The target was a bacterial MnmC-like methyltransferase domain-containing protein.

Target sequence: MKRVIEKTDDGSATLFVPELNEHYHSTKGARTESQHIFINMGLKASAAPSPHILEIGFGTGLNAWLTLEEAERSGRNVHYTGLEPYPLEWQMVEQLGYIEQPAAIDLFRAIHTSPWEEEISFTPHFTLCKVQADVNEWITQRSHSPLSIIHSPLSFDVIYFDAFAPEKQPEMWSQELFNRLYVLLNEGGILTTYCAKGVIRRMLQAAGFIVERLPGPPGGKREILRARKLKQNQPPILIQ

Starting minibinder sequence: DDDDDRDRDRRRRDERRLRRRIAALAAIIPFLQPLARNAKDPDQRERYRAYIRALRRQLRRARRELRRRRRRDRDH

Structure prediction before any mutation:
């Protein structure tokens, strides 16, 4: 089966399958959208010196790759935990053509094919642990288990919330989950998502977040949400 | 007999994990080599070089372990 890769103006690609006379839904703007929502509005807005990131919906690994690039650019050490109940096969991800440089392609392939449930430092500033789990089960398990032996961080600084739309996966957009995610974030923690629906904003507010409606990426959604866990005021450490 | 089958399946899964880890570590070095060569800050250049050296040591250990497991499987 022959595949044709087409490149767009913003560096994203589409995949055409001539045998089926079908275009995959374009990844046009996918890189631009992810860079905006998760890197520019998420990771770059975090003041954490060594951010711990939780991604809900590892998917194609694009957000993880963009995070690796930013970590090496900024020099901040990033620990990345990617949750995914249904991993994509590399052969499917490869057809999207997100990565063009040969050595980068080989590393991106290794990110997908590397063992799950293991920490791997893919670069000096980027450590990844892929976890094959449903977030609702995973977060409940952490609450009931004294798992000092868990391979993941106890808390996080940034959450990339990249689940399918609320209409398709309403169980992923529940008040209970957002409440638990609030607890999981450190003070000053950040959650970003593409979905700016009023009901989602209100759920985030009810969980305790201060919610910002931010401009969406060029050519994409008009707005996105950034949810912040406020730093609590603490008295200064007294000098003795 | 059933215990032998379970043990064989576990060893096969463990070997696949080790091979995948080896492949992942091996893919890192070509990505970092140009960063090390082109780094203008001597301290950053040395960090990349030291990281690559540590990675090569990890790879040698992992590859020896894989060979040891394959010999054990042939003997049994």

Binding was never measured, and every structure and outcome described here is a computed prediction.

## Trial 1: P34W

P34W was predicted to make the binder bind the target better. P34, in the binder's first helix, had made no consistent contact with the target. Tryptophan reached Q101 in a target loop, and the binder's F31 gained a contact with the target's A103. The broad indole ring probably extended the interface over surface that proline could not reach. P34W was carried forward in the working design.

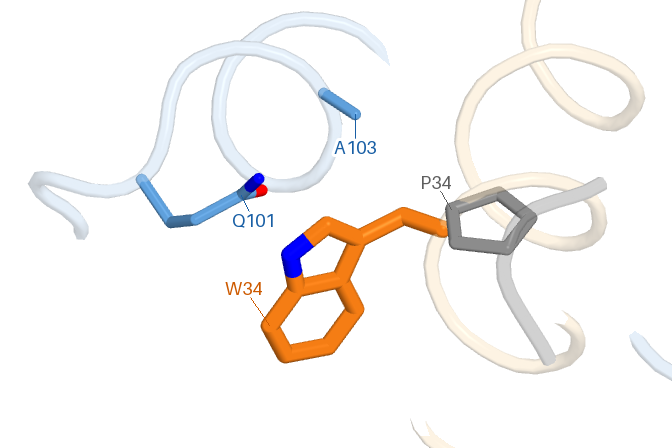
P34W near target residues Q101 and A103, with the old side chain in gray, the new one in orange and the target's residues in blue. Only one of the repeated predictions is pictured each time, with dashes for its possible hydrogen bonds; some don't hold up in repeat predictions, and the text doesn't count them.

## Trial 2: R21M

R21M produced much weaker predicted binding. From the first helix, R21 had formed a salt bridge with the target's E118 and a hydrogen bond to the backbone of E119. Methionine, which is long but uncharged and has no side-chain hydrogen bond donor, made no lasting contact. The binder's W34 picked up a contact with the target's A103, but this apparently could not replace the polar interactions with the acidic loop. R21 was retained.

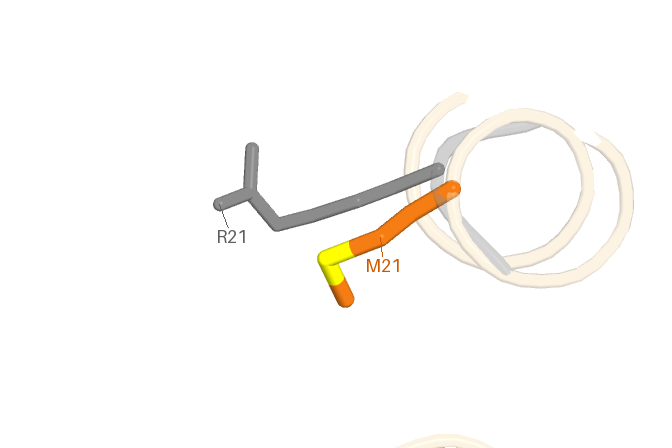
R21M, with the old binder superimposed on the new pose and no target residue close enough to be drawn.

## Trial 3: L32Q

With L32Q introduced, the predicted affinity for the target fell sharply. L32, also in the first helix, had rested against the target's T123 and P124. Glutamine gave up that packing for a hydrogen bond to the backbone of F122, and the neighboring binder residue F31 lost contact with the target's L68. The new bond seemed a poor exchange for a close nonpolar fit, and the mutation was dropped.

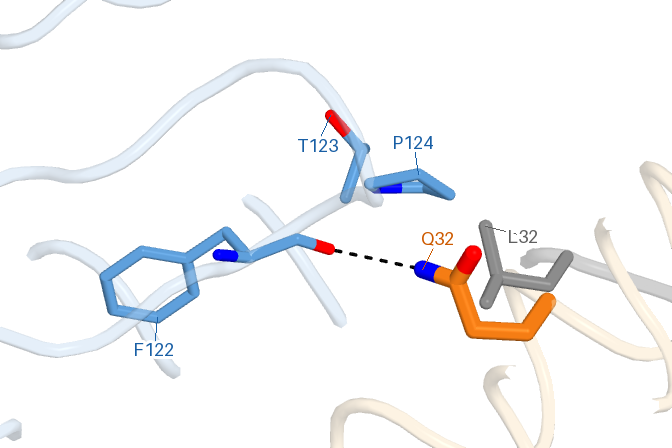
L32Q with target residues F122, T123 and P124.

## Trial 4: R20A

The computed effect of R20A was that binding became far weaker. R20 had lain against the target's P115, a reminder that arginine can provide packing as well as charge. Alanine did not engage the target, and the binder moved. Its A27, F31 and W34 made new contacts around the target's A103 and D106, but R17 and R21 lost their salt bridges to E118, and R17 its hydrogen bond to the W116 backbone. The long side chain may have helped seat this part of the first helix, and R20 stayed.

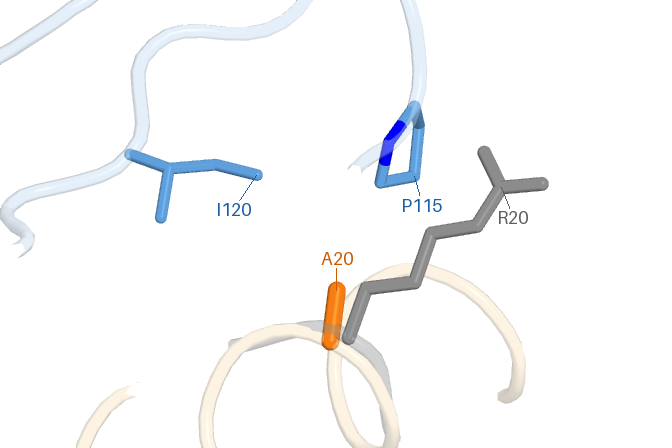
R20A with target residues P115 and I120, the old binder overlaid on the new pose.

## Trial 5: P30V

With P30V present, the binder's hold on the target was expected to stay about the same. P30, in the first helix, had only grazed the target's A103, whereas valine packed against it. The binder's A27 also reached D106, and R20 traded P115 for packing and a backbone hydrogen bond at T113. However, R17 lost its bond to the target's W116 and R21 its salt bridge to E118. The gains and losses may have cancelled, and the working design kept P30.

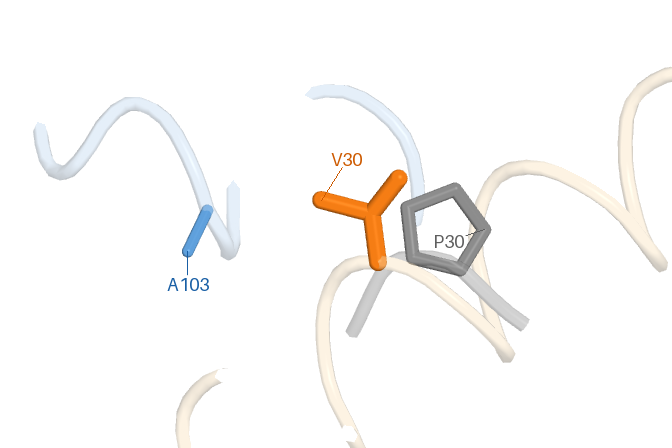
P30V beside target residue A103.

## Trial 6: F31H

F31H made the binder bind far worse in the model. F31 had projected from the first helix into a largely hydrophobic patch formed by the target's W65, L68, A103, A104, L107 and T123. Histidine kept only A104 and L107, and the binder's L32 lost contact with T123. The smaller, more polar ring probably filled the site poorly and was more costly to remove from water. F31 remained in place.

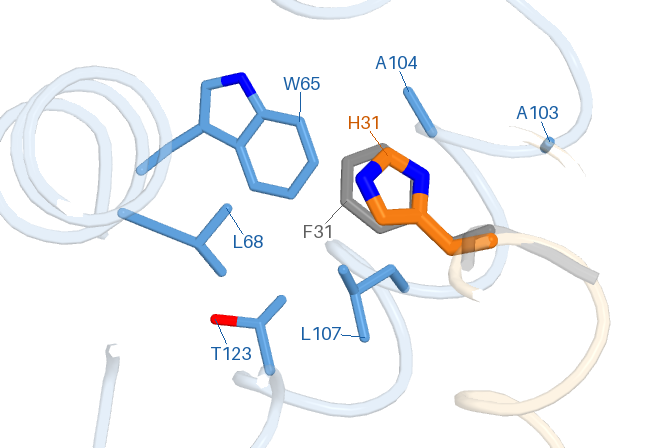
F31H among target residues W65, L68, A103, A104, L107 and T123.

## Trial 7: Y48L

What Y48L produced was a large drop in predicted binding. Y48, in the second helix, had formed a hydrogen bond with the target's E72 while packing against P124. Leucine, shorter and without a hydroxyl, merely brushed E72. The binder settled differently, with I28 meeting the target's T123 and P124 and L32 meeting E72, while R17 lost its bonds to W116 and E118 and R20 left P115. Tyrosine apparently helped position the whole binder, although this trial could not separate the role of its ring from that of its hydroxyl. Y48 was kept.

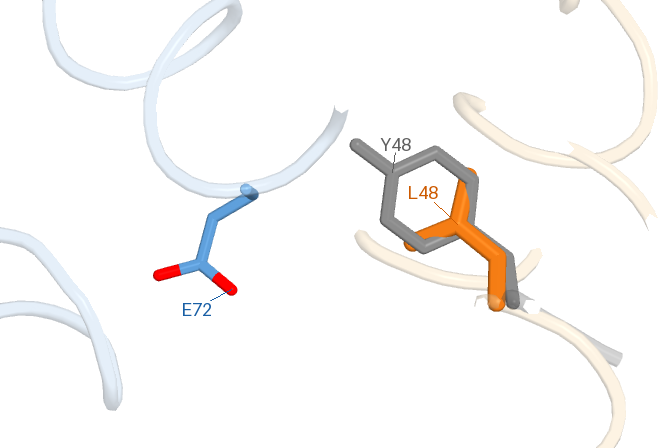
Y48L near target residue E72, with the old binder superimposed on the new pose.

## Trial 8: L32E

Once L32E was introduced, the modelled affinity fell steeply. Leucine's packing against the target's T123 and P124 gave way to glancing contacts with those residues and F122. A carboxylate is costly to shield from water without a compensating partner. Together with L32Q, this suggested that the position needed a nonpolar side chain, since polar replacements fared badly with or without a charge. The working design was unchanged.

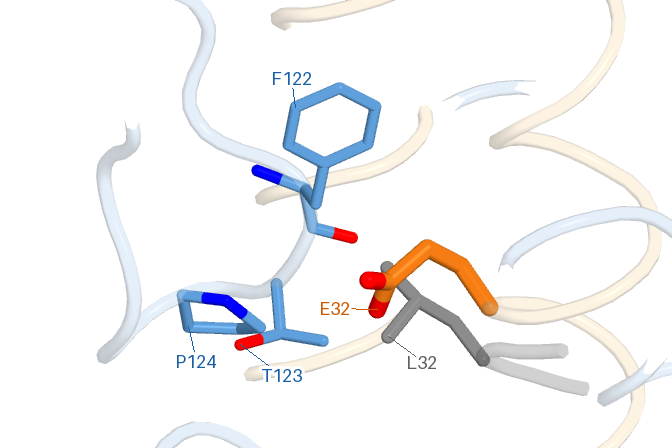
L32E with target residues F122, T123 and P124.

## Trial 9: R17M

The predicted effect of R17M was much weaker binding. R17, in the first helix, had packed against the target's E118, formed a salt bridge with it and donated a hydrogen bond to the backbone of W116. Methionine made only marginal contact with P115 and E118. As at binder position 21, a long, flexible side chain seemed insufficient without the charged guanidinium group at its tip. The mutation was set aside.

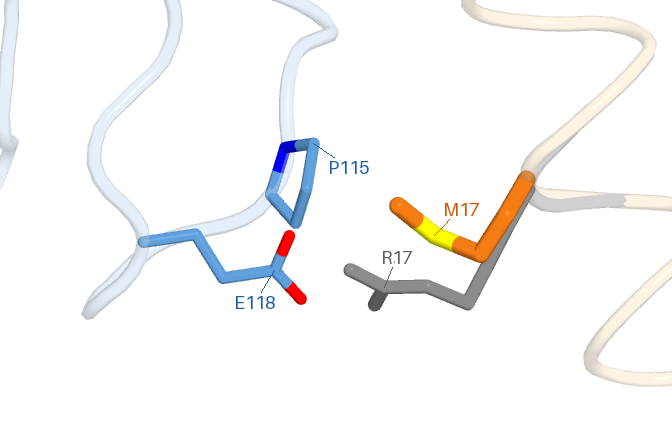
R17M near target residues P115 and E118, the old binder overlaid on the new pose.

## Trial 10: Y51F

With Y51F in place, the binder's hold on the target was predicted to tighten. Y51, in the second helix, had packed against the target's T123 and P124 and formed a hydrogen bond to the backbone of S121. Phenylalanine lost the bond but kept the packing and extended it to S121. A hydroxyl gives up bonds to water on entering an interface, and this one may not have repaid that cost. Y51F joined P34W in the working design.

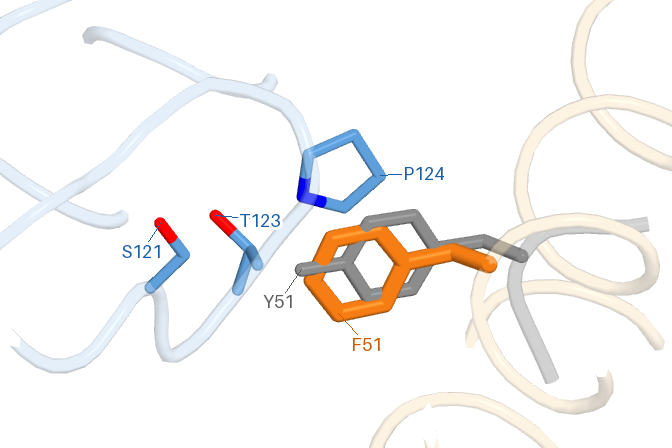
Y51F with target residues S121, T123 and P124.

## Trial 11: F31L

F31L was predicted to make the binder bind far worse than the new working design. Leucine kept the target's A103 and L107 but lost W65, L68, A104 and T123. Elsewhere, the binder's F51 gained a contact with F122, while W34 lost Q101. Because leucine is nonpolar, the result suggested that hydrophobicity alone was not enough and that the site called for the reach and flat face of a six-membered ring. F31 was again retained.

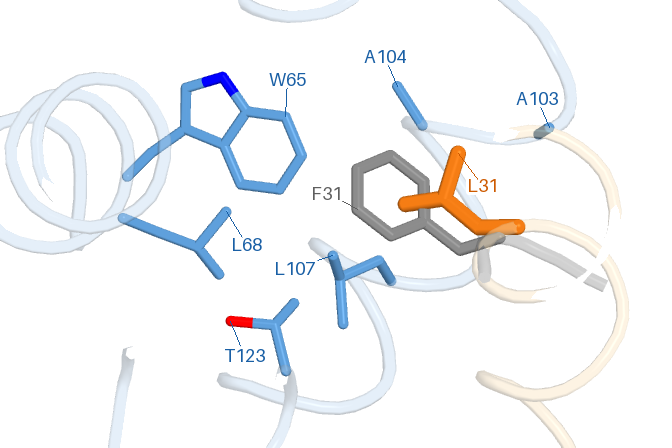
F31L among target residues W65, L68, A103, A104, L107 and T123.

## Trial 12: F31Y

F31Y left predicted binding essentially unaltered. Tyrosine preserved all of phenylalanine's contacts, with the target's W65, L68, A103, A104, L107 and T123. Unlike histidine and leucine, it supplied the same benzene ring, which supported the idea that size and shape mattered here. Its hydroxyl was tolerated without evident benefit, so the working design kept F31.

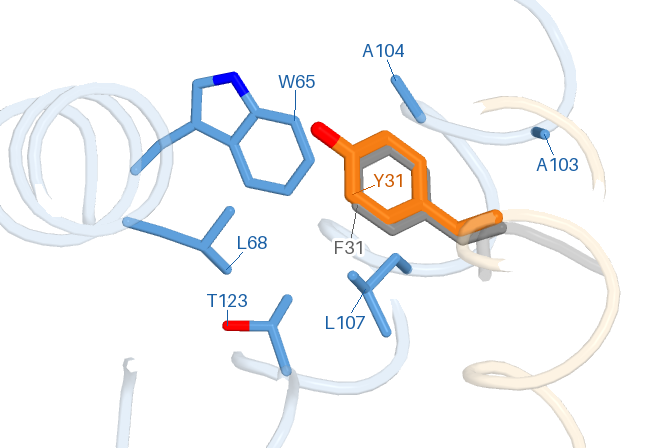
F31Y among target residues W65, L68, A103, A104, L107 and T123.

## Trial 13: F51W

With F51W introduced, the computed affinity dropped greatly. Tryptophan retained the contact with the target's P124 but lost S121 and T123, and the binder was displaced. Its A27, L35 and Q44 found new partners in the target's D106, E72 and R73, respectively, while R17 lost its interactions with W116 and E118. The indole was probably too bulky to sit where the phenyl ring had. F51W was not carried forward.

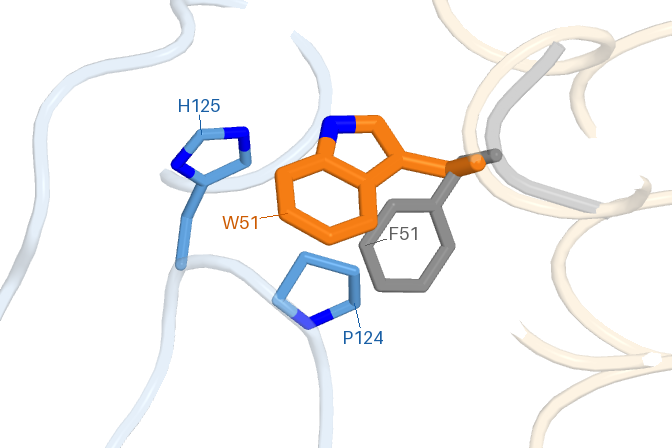
F51W near target residues P124 and H125, with the old binder superimposed on the new pose.

## Trial 14: F51L

The modelled effect of F51L was that binding became much weaker. Leucine also kept only the target's P124, and the binder again changed position. Its A27 gained contacts with D106 and L107, and I28 with T123, but R17 lost its hydrogen bond to W116 and its packing against E118, and R21 came away from P115. With both a larger and a smaller side chain disfavored, position 51 appeared to need a close match in shape. F51 stayed.

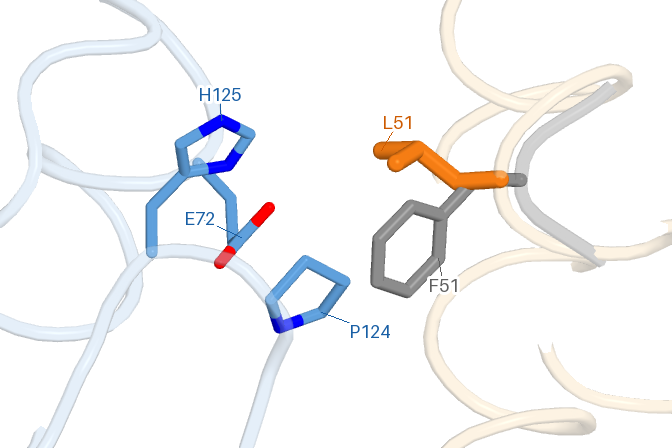
F51L near target residues E72, P124 and H125, the old binder overlaid on the new pose.

## Trial 15: D5P

With D5P present, the binder's predicted hold on the target changed little. Neither aspartate nor proline made a persistent target contact from this position near the start of the first helix. Proline often disrupts helices but is more easily tolerated near their N-terminal ends, which may explain the neutral result. The mutation was not adopted.

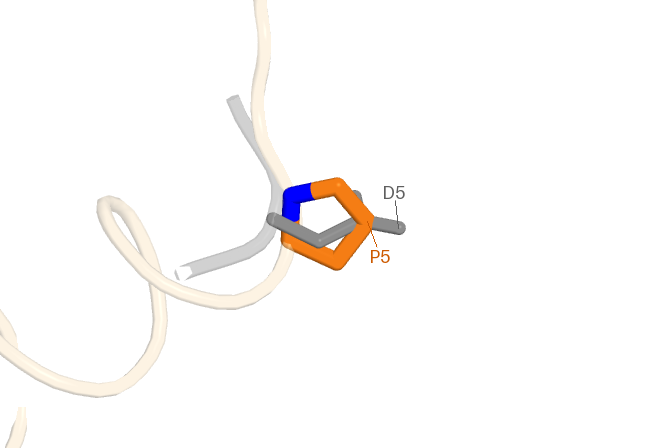
D5P, with no target residue near enough to be drawn.

## Trial 16: R17F

R17F made the binder bind the target worse in the prediction. Phenylalanine packed against the target's P115 but gave up arginine's interactions with E118 and the W116 backbone, and the binder's R21 lost its hydrogen bond to the E119 backbone. The penalty was smaller than for R17M, perhaps because the ring recovered some packing. Neither nonpolar residue matched arginine, which was retained.

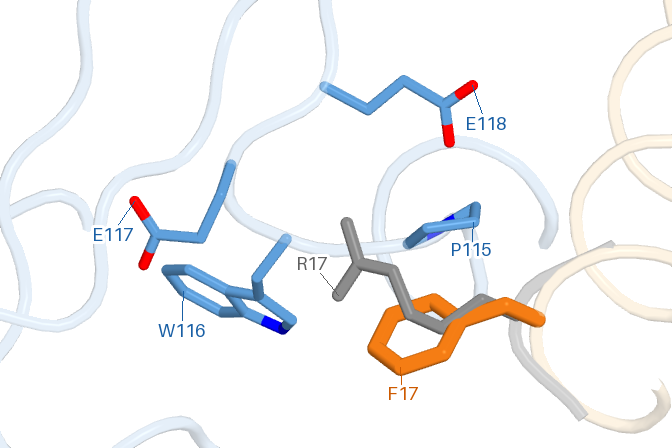
R17F with target residues P115, W116, E117 and E118.

## The final design and the target's preferences

The best design was P34W/Y51F. It was predicted to bind far better than the starting minibinder, and its interface was modelled with confidence.

Final sequence: DDDDDRDRDRRRRDERRLRRRIAALAAIIPFLQWLARNAKDPDQRERYRAFIRALRRQLRRARRELRRRRRRDRDH

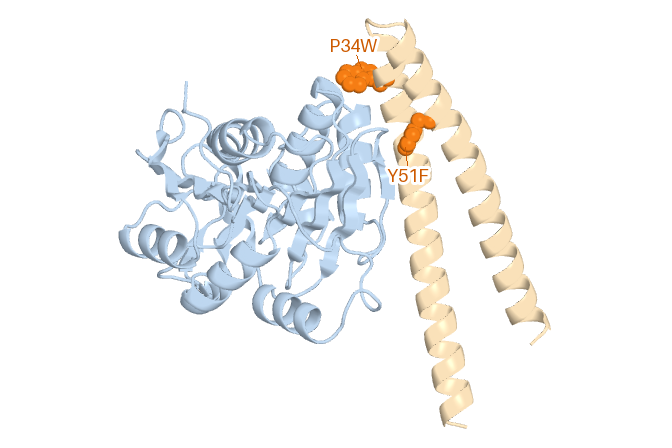
The whole final complex, with the target in pale blue, the binder in pale orange and the side chains changed by P34W/Y51F as orange spheres.

The predictions favored a hydrophobic center with polar anchors around it. At the center, binder position 31 needed phenylalanine or tyrosine to span the target patch around W65, L68 and L107, while nonpolar L32 covered T123 and P124. Phenylalanine fitted best at position 51, against S121, T123 and P124, and tryptophan at position 34 added contact with Q101. Around this center, the models favored arginines at positions 17 and 21 for the target's E118 and nearby backbone, the long side chain of R20 beside P115, and tyrosine at position 48 to link E72 and P124.

The changes to avoid were removing those arginines or Y48, placing polar residues at position 32, shrinking the side chain at position 31, and fitting a larger or smaller one than phenylalanine at position 51. New contacts did not by themselves improve predicted binding when established ones were lost.